# Tuning a nanobody against a viral helix-turn-helix protein

The target is a putative DNA-binding, helix-turn-helix domain protein from a viral metagenome.

Target sequence: MKRRNDMDVCADILRTVKEKGGAKKTHLVYGANLNFKMVNRYMKRLLIAGLVVHEAGHGSRDRGLYNITEEGETYLKRYMDATDMLGPMVEVSA

Starting nanobody, numbered sequentially along the chain: QVQLVESGGGLVQTGDSLRLSCAASGRTDNIYAMGWFRQAPGKERELVAAINRSGKKTYYADFAKGRFTISRDNAKNMLYLRMSSLKPEDTAVYYCAAAFFNRNVLNREDYDYWGQGTQVTVSS

Structure prediction before any mutation:
Amino acid sequence: MKRRNDMDVCADILRTVKEKGGAKKTHLVYGANLNFKMVNRYMKRLLIAGLVVHEAGHGSRDRGLYNITEEGETYLKRYMDATDMLGPMVEVSA
Amino acid sequence: QVQLVESGGGLVQTGDSLRLSCAASGRTDNIYAMGWFRQAPGKERELVAAINRSGKKTYYADFAKGRFTISRDNAKNMLYLRMSSLKPEDTAVYYCAAAFFNRNVLNREDYDYWGQGTQVTVSS
Repeated sequence: MKRRNDMDVCADILRTVKEKGGAKKTHLVYGANLNFKMVNRYMKRLLIAGLVVHEAGHGSRDRGLYNITEEGETYLKRYMDATDMLGPMVEVSA
Repeated sequence: QVQLVESGGGLVQTGDSLRLSCAASGRTDNIYAMGWFRQAPGKERELVAAINRSGKKTYYADFAKGRFTISRDNAKNMLYLRMSSLKPEDTAVYYCAAAFFNRNVLNREDYDYWGQGTQVTVSS
């Protein structure tokens, strides 16, 4: 697989967060195929953009979860609609 | 989580037609693309056909063009492969697969969910 661009990575994260119904950073490592350094970088961007929100946990041992926002859902829908218009991606080796 | 279950395989004669079905369940709204792969003994798993999320656009491997048709019914969460003019070289286990994102459909590593496979055997 070719290296994902930023829009692809953001979509992968948002989809993972939505699928989990709320996600921890460890879920994003596996779900979006990222290391923790990349998770931290992209989550900062998504939080600033308002596409995710961090909902604090209850008590000292509950770190809370990242949830998709209404704007994050809109981003994901538009991303999926755009990729759908191109059809199945086929890349023959160069 | 998505679960895929294939059906419709069997033993047929050269020239016959056969329709494979794949029932998808779980969070199927997370699927961007689906495909049919096949694997003959001693060979690598290869793409037969792929279809986008809406079902409006398709891709076919060269060996499948003109003989096979991929389709999906999103209301029923079904994926289909209609195979016609079957040849002995079409003998393989056929797999239904689904991807989270519309990645390069030729790469089996980019598919996140797989069915168990259904055997198609075409005798001469």

All structures and binding effects here come from computation rather than experiment.

## 1. R53->Y and N102->T

The nanobody's R53 rests against target M80 and makes a backbone hydrogen bond to D84, while its N102 grazes T83 and M89. Following these mutations, it is predicted to bind about as strongly as before.

The pose changes, leaving Y53 and T102 only brushing target K77 and M80, respectively. The starting design remains the parent, the best design so far.

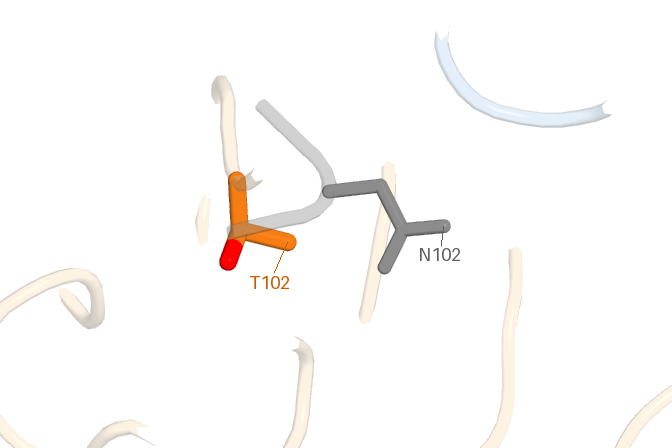
N102->T with the old binder overlaid on the new pose; close-ups show old side chains gray, new ones orange and target residues blue, though none is near enough here. Each close-up shows one of several predicted models, with close polar atoms joined by dashes; the discussion ignores those that don't recur across predictions.

## 2. N104->Q and D110->E

N104 lies against target E91 and hydrogen-bonds to its backbone, and D110 skims M1. When introduced together, the mutations have little effect on predicted binding.

The pose shifts and Q104 loses the E91 bond. The nanobody's Y32 gains a hydrogen bond to target D81, perhaps offsetting losses at its R27 and N52. The parent stays.

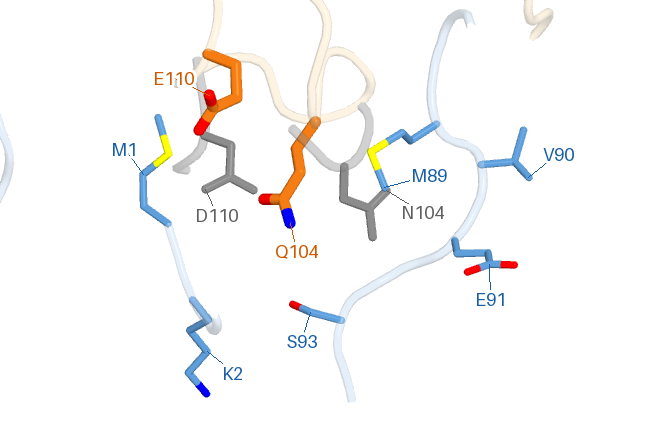
N104->Q and D110->E with target M1, K2, M89 and E91.

## 3. F101->Y and V105->I

F101 sits against target D12 and R15. V105 touches P88 and pairs backbone to backbone with M89. The bottom line is much poorer predicted binding.

No reliable pose emerges, so the contacts cannot show which enlargement is responsible. Both are dropped.

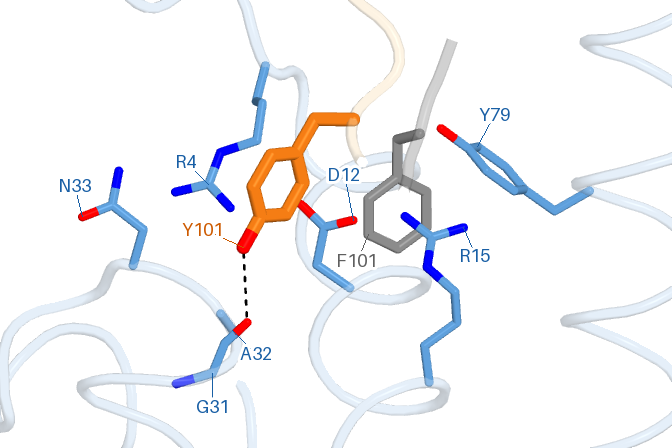
F101->Y with target D12, R15, G31 and Y79.

## 4. F101->Y

This mutant only adds a hydroxyl to the ring beside target D12 and R15. F101->Y is expected to weaken binding.

The placement is uncertain and offers no explanation, and the parent stands. The loss is smaller than in mutant 3, suggesting that V105->I added to the damage there.

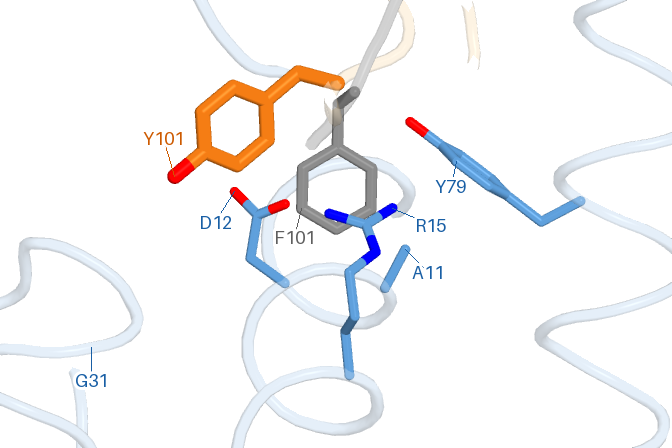
F101->Y with target A11, D12, R15, G31 and Y79.

## 5. Y59->V and N104->Y

Y59 leans on target V90, and N104 bonds to the backbone of neighboring E91. The prediction marks this pair as affinity-reducing.

Both disturb the grip on the same target loop, but without a trustworthy pose neither can be singled out. Neither is kept.

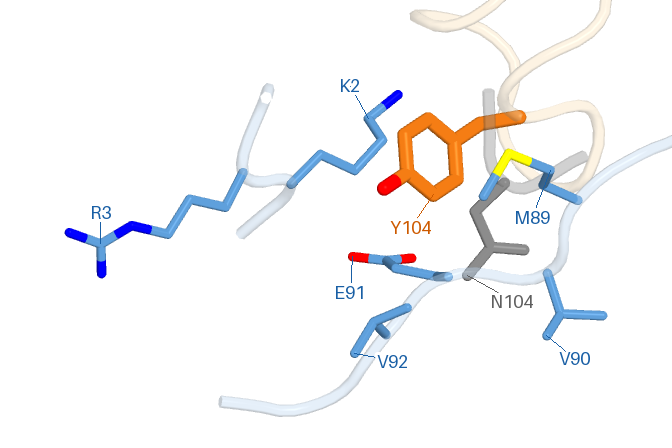
N104->Y with target K2, M89, V90 and E91.

## 6. Y59->S

Serine alone replaces the tyrosine that covers target V90. The computed call is weaker binding than the parent's.

The pose is unresolved, but serine probably lacks the reach and nonpolar surface to cover a valine. Y59 stays.

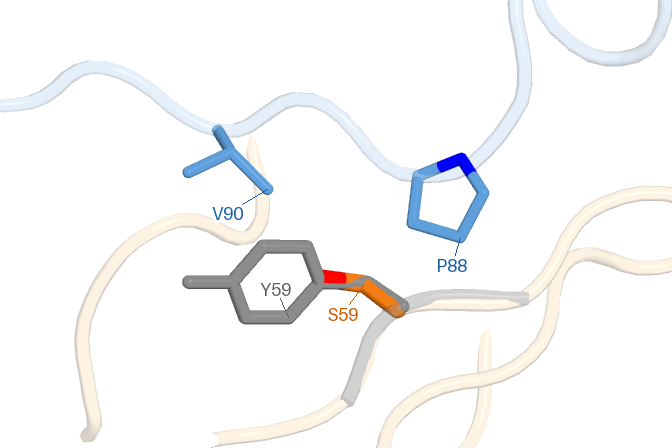
Y59->S overlaid on the earlier design's pose, with target P88 and V90.

## 7. R27->N and F100->P

R27 touches target E19 and hydrogen-bonds to its backbone, while F100 lies across R15 and E19. With both replaced, the nanobody is predicted to bind more weakly.

There is no dependable pose. Asparagine may be too short, or proline may distort CDR3, the third binding loop. The pair is discarded.

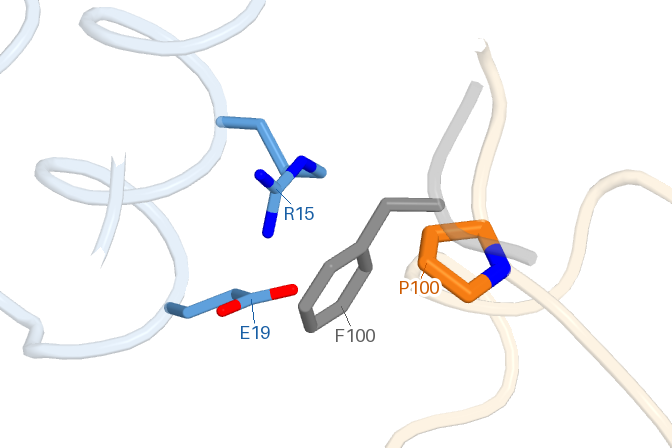
F100->P with target R15 and E19.

## 8. Y59->L and N104->V

These mutations replace Y59, against target V90, and N104, against E91. Introduced into the parent, they impair predicted binding.

The complex is not modelled with confidence, and the parent remains. Every mutant lacking Y59 has fared worse, hinting that its ring matters, though valine at 104 also gives up side-chain hydrogen bonding.

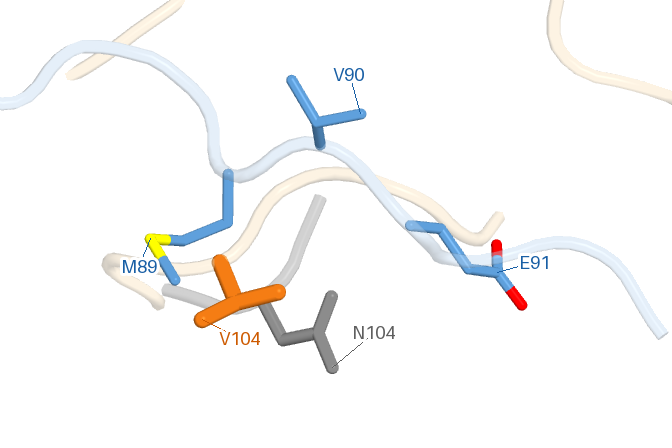
N104->V with target M89, V90 and E91.

## 9. D29->N and F101->E

D29 makes glancing contact with target K18, and F101 presses on D12 and R15. The upshot is far poorer predicted binding.

No credible pose is found. Losing the ring and putting a negative charge near target D12 is a plausible cause, although D29->N is not tested separately. Both are abandoned.

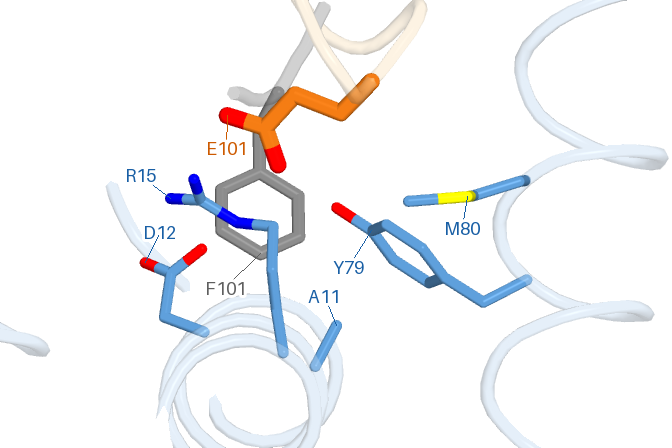
F101->E with target D12, R15, Y79 and M80.

## 10. Y32->V

The nanobody's Y32 only brushes target R15, M80 and T83. Y32->V is expected to weaken binding.

Such light contacts do not explain the loss, and the mutant's pose is uncertain. The ring may fill space between the target's helices or support the nanobody's own loops, and it stays.

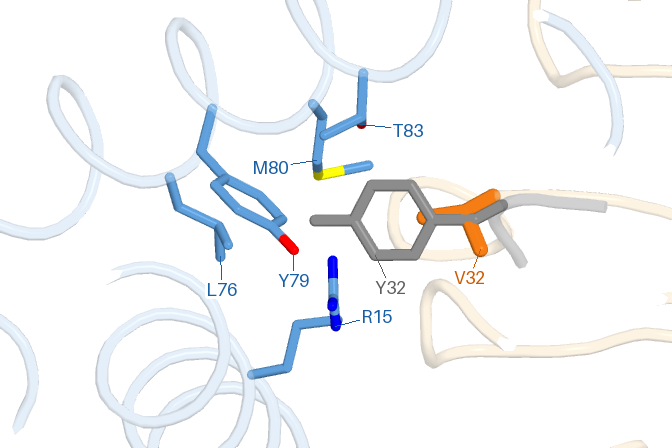
Y32->V with target R15, Y79, M80 and T83.

## 11. N30->D and R53->A

N30 touches target R15 and hydrogen-bonds to it through its own backbone. R53 contacts M80 and bonds to D84. The pair is predicted to enhance affinity.

D30 forms salt bridges with target R15 and K18, despite the like-charged E19 nearby. A53 gives up M80 but keeps the D84 bond, which uses the backbone and needs no arginine. The nanobody's N102 also settles against target Y79 and T83, while its R27 loses the bond to E19.

Charge pairing is an attractive explanation, but neither mutation is isolated. This mutant becomes the parent.

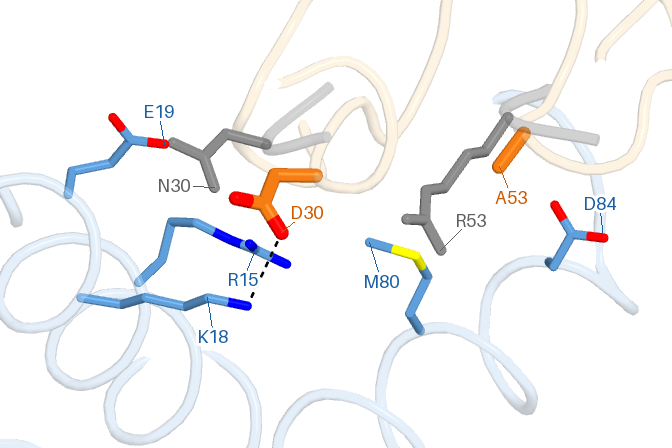
N30->D and R53->A with target R15, K18, E19, M80 and D84.

## 12. F101->A

Alanine removes the ring that meets target D12 and R15. The computed call is greatly weakened binding relative to the new parent.

No convincing pose survives, and the mutation is dropped. This single change suggests that the ring is an anchor, with a broad face that a methyl group cannot replace.

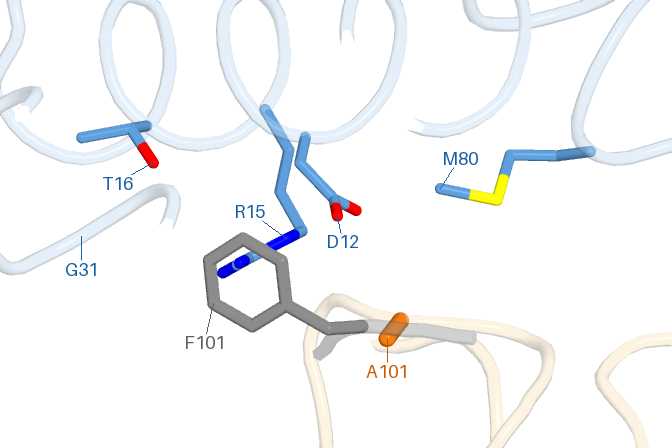
F101->A with target D12, R15, T16 and G31.

## 13. Y32->K and L106->V

In this parent, Y32 nestles against target Y79 and M80, and L106 against V90. After these mutations, the nanobody is predicted to bind far more weakly.

The pose is unreliable. Lysine may suit that largely nonpolar patch poorly, and valine may fall short of target V90. The parent is unchanged.

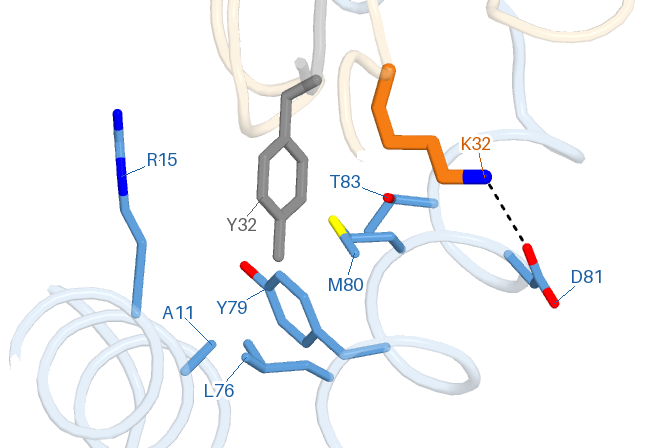
Y32->K with target R15, L76, Y79 and M80.

## 14. F101->Y and N102->R

F101 rests on target D12 and R15. N102 now touches Y79 and T83 and hydrogen-bonds to Y79. Introduced together, the mutations improve predicted binding.

Y101 keeps the ring contacts and adds hydrogen bonds to target T16 and the G31 backbone. R102 loses the Y79 bond but stretches across Y79, T83 and M89. Elsewhere, the nanobody's Y113 gains a hydrogen bond to target E19, while its Y32 eases off Y79 and M80.

F101->Y alone hurt the starting design, so its value may depend on R102 or the earlier mutations, or R102 may supply the gain. Both carry forward in the new parent.

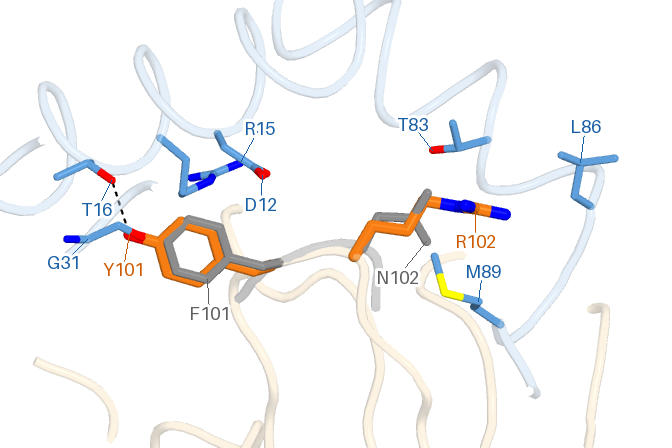
F101->Y and N102->R with target D12, R15, T16, G31, T83 and M89.

## 15. T58->A

T58 just grazes target P88. The bottom line on T58->A is that predicted binding is essentially unaffected.

Alanine makes the same faint contact, suggesting that this side chain contributes little. The parent keeps T58.

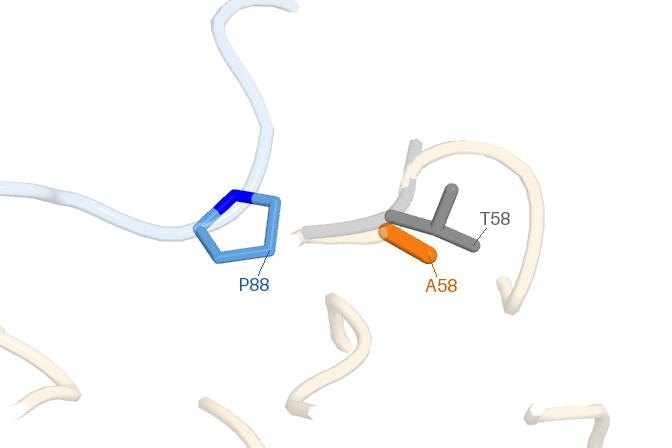
T58->A with target P88.

## 16. V105->T and L106->I

V105 touches target P88 and pairs with the M89 backbone, while L106 covers V90. These mutations are expected to weaken binding sharply.

No firm pose is available. Threonine adds polarity and isoleucine moves a branch toward the backbone, and either might spoil a close nonpolar fit. Neither is retained.

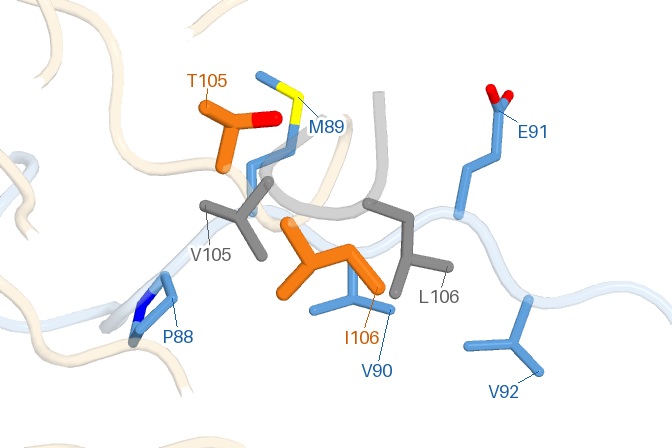
V105->T and L106->I overlaid on the earlier design's pose, with target P88, M89 and V90.

## 17. F100->I

F100 lies against target R15 and E19. The prediction classes F100->I as affinity-enhancing.

I100 keeps both contacts and adds a hydrogen bond from its backbone to target R15. The nanobody's Y32 also returns to target Y79 and M80. The smaller side chain may let the loop seat more snugly, and this mutant becomes the parent.

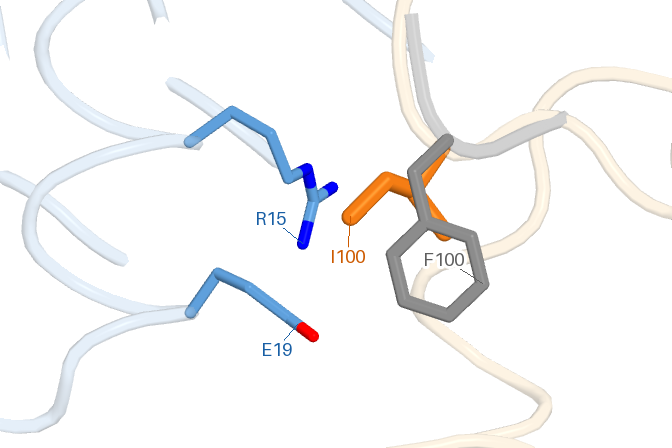
F100->I with target R15 and E19.

## 18. K57->N and V105->I

K57 runs along target M85 and G87 and hydrogen-bonds to the M85 backbone. V105 meets P88 and M89. The computed call is weakened binding.

N57 loses those contacts and touches target P88 instead, while the nanobody's N52 packs less closely on D84 and G87. I105 keeps valine's contacts and adds V90. That points toward lysine's lost reach, but V105->I also featured in an earlier loss and may share the blame. The parent is retained.

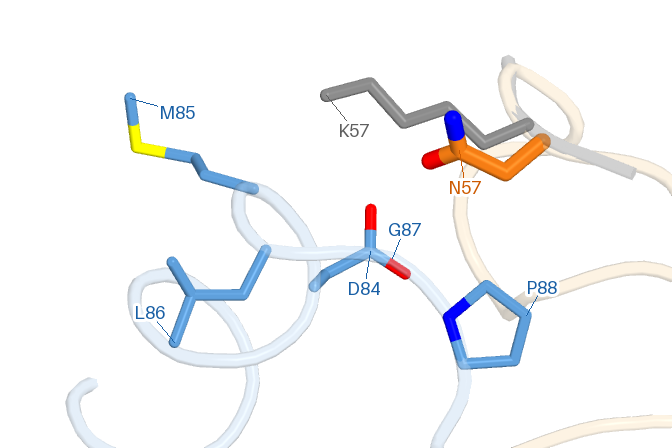
K57->N with target D84, M85, G87 and P88.

## 19. D29->M and D30->Q

D29 now skims target M80, and D30 forms salt bridges with R15 and K18. Following these mutations, the nanobody is predicted to bind much more weakly.

The pose is uncertain. Neutral glutamine cannot form those salt bridges, a likely cost, though D29->M may contribute. Both are dropped.

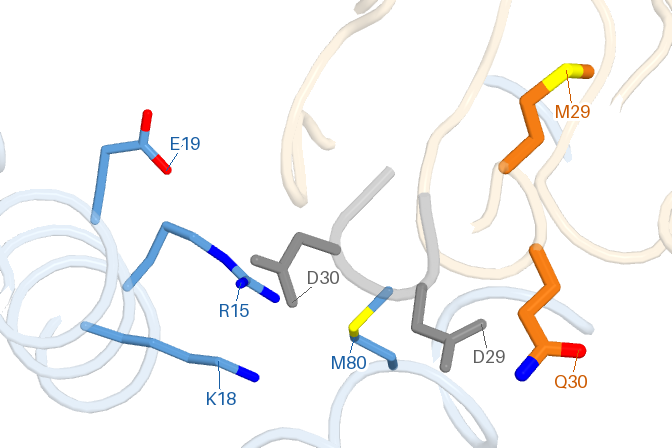
D29->M and D30->Q overlaid on the earlier design's pose, with target R15, K18, E19 and M80.

## What this target wants

The best design is mutant 17, carrying N30->D, R53->A, F100->I, F101->Y and N102->R. Its interface is confidently modelled, and its predicted binding is far better than the starting design's.

Final sequence: QVQLVESGGGLVQTGDSLRLSCAASGRTDDIYAMGWFRQAPGKERELVAAINASGKKTYYADFAKGRFTISRDNAKNMLYLRMSSLKPEDTAVYYCAAAIYRRNVLNREDYDYWGQGTQVTVSS

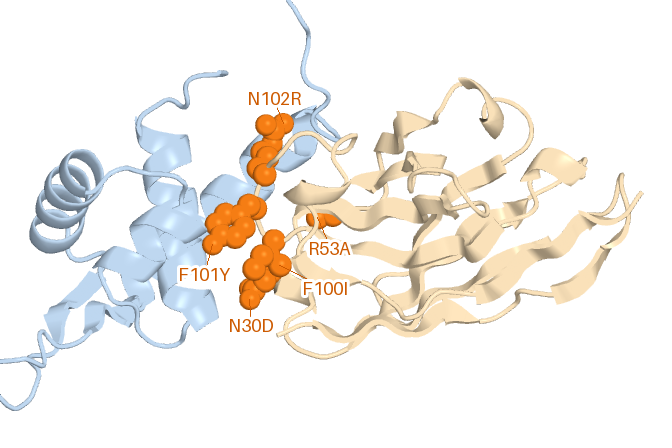
The final complex, with the target pale blue, the binder pale orange and side chains that differ from the start as orange spheres.

Along the target's D12 to E19 helix, the predictions favor a nanobody with an acid at 30 facing R15 and K18, isoleucine at 100 and an aromatic anchor at 101. Tyrosine serves there in the final context, alongside arginine at 102. The nanobody's R103 and Y113 add polar contacts with target D12 and E19.

On the target's Y79 to M85 helix, they favor a ring at nanobody position 32 and a long lysine at 57. The nanobody's N52, A53 and S54 hydrogen-bond to target D84, with no large side chain needed at 53.

For the target's P88 to E91 loop, they favor keeping the nanobody's Y59, V105 and L106 for nonpolar packing, and an amide side chain at 104.

The predictions argue against removing the nanobody's rings at 32, 59 or 101. Neutralizing 30, shortening 57, placing proline at 100 and reshaping 105 or 106 also look risky, though those warnings rest on paired mutations.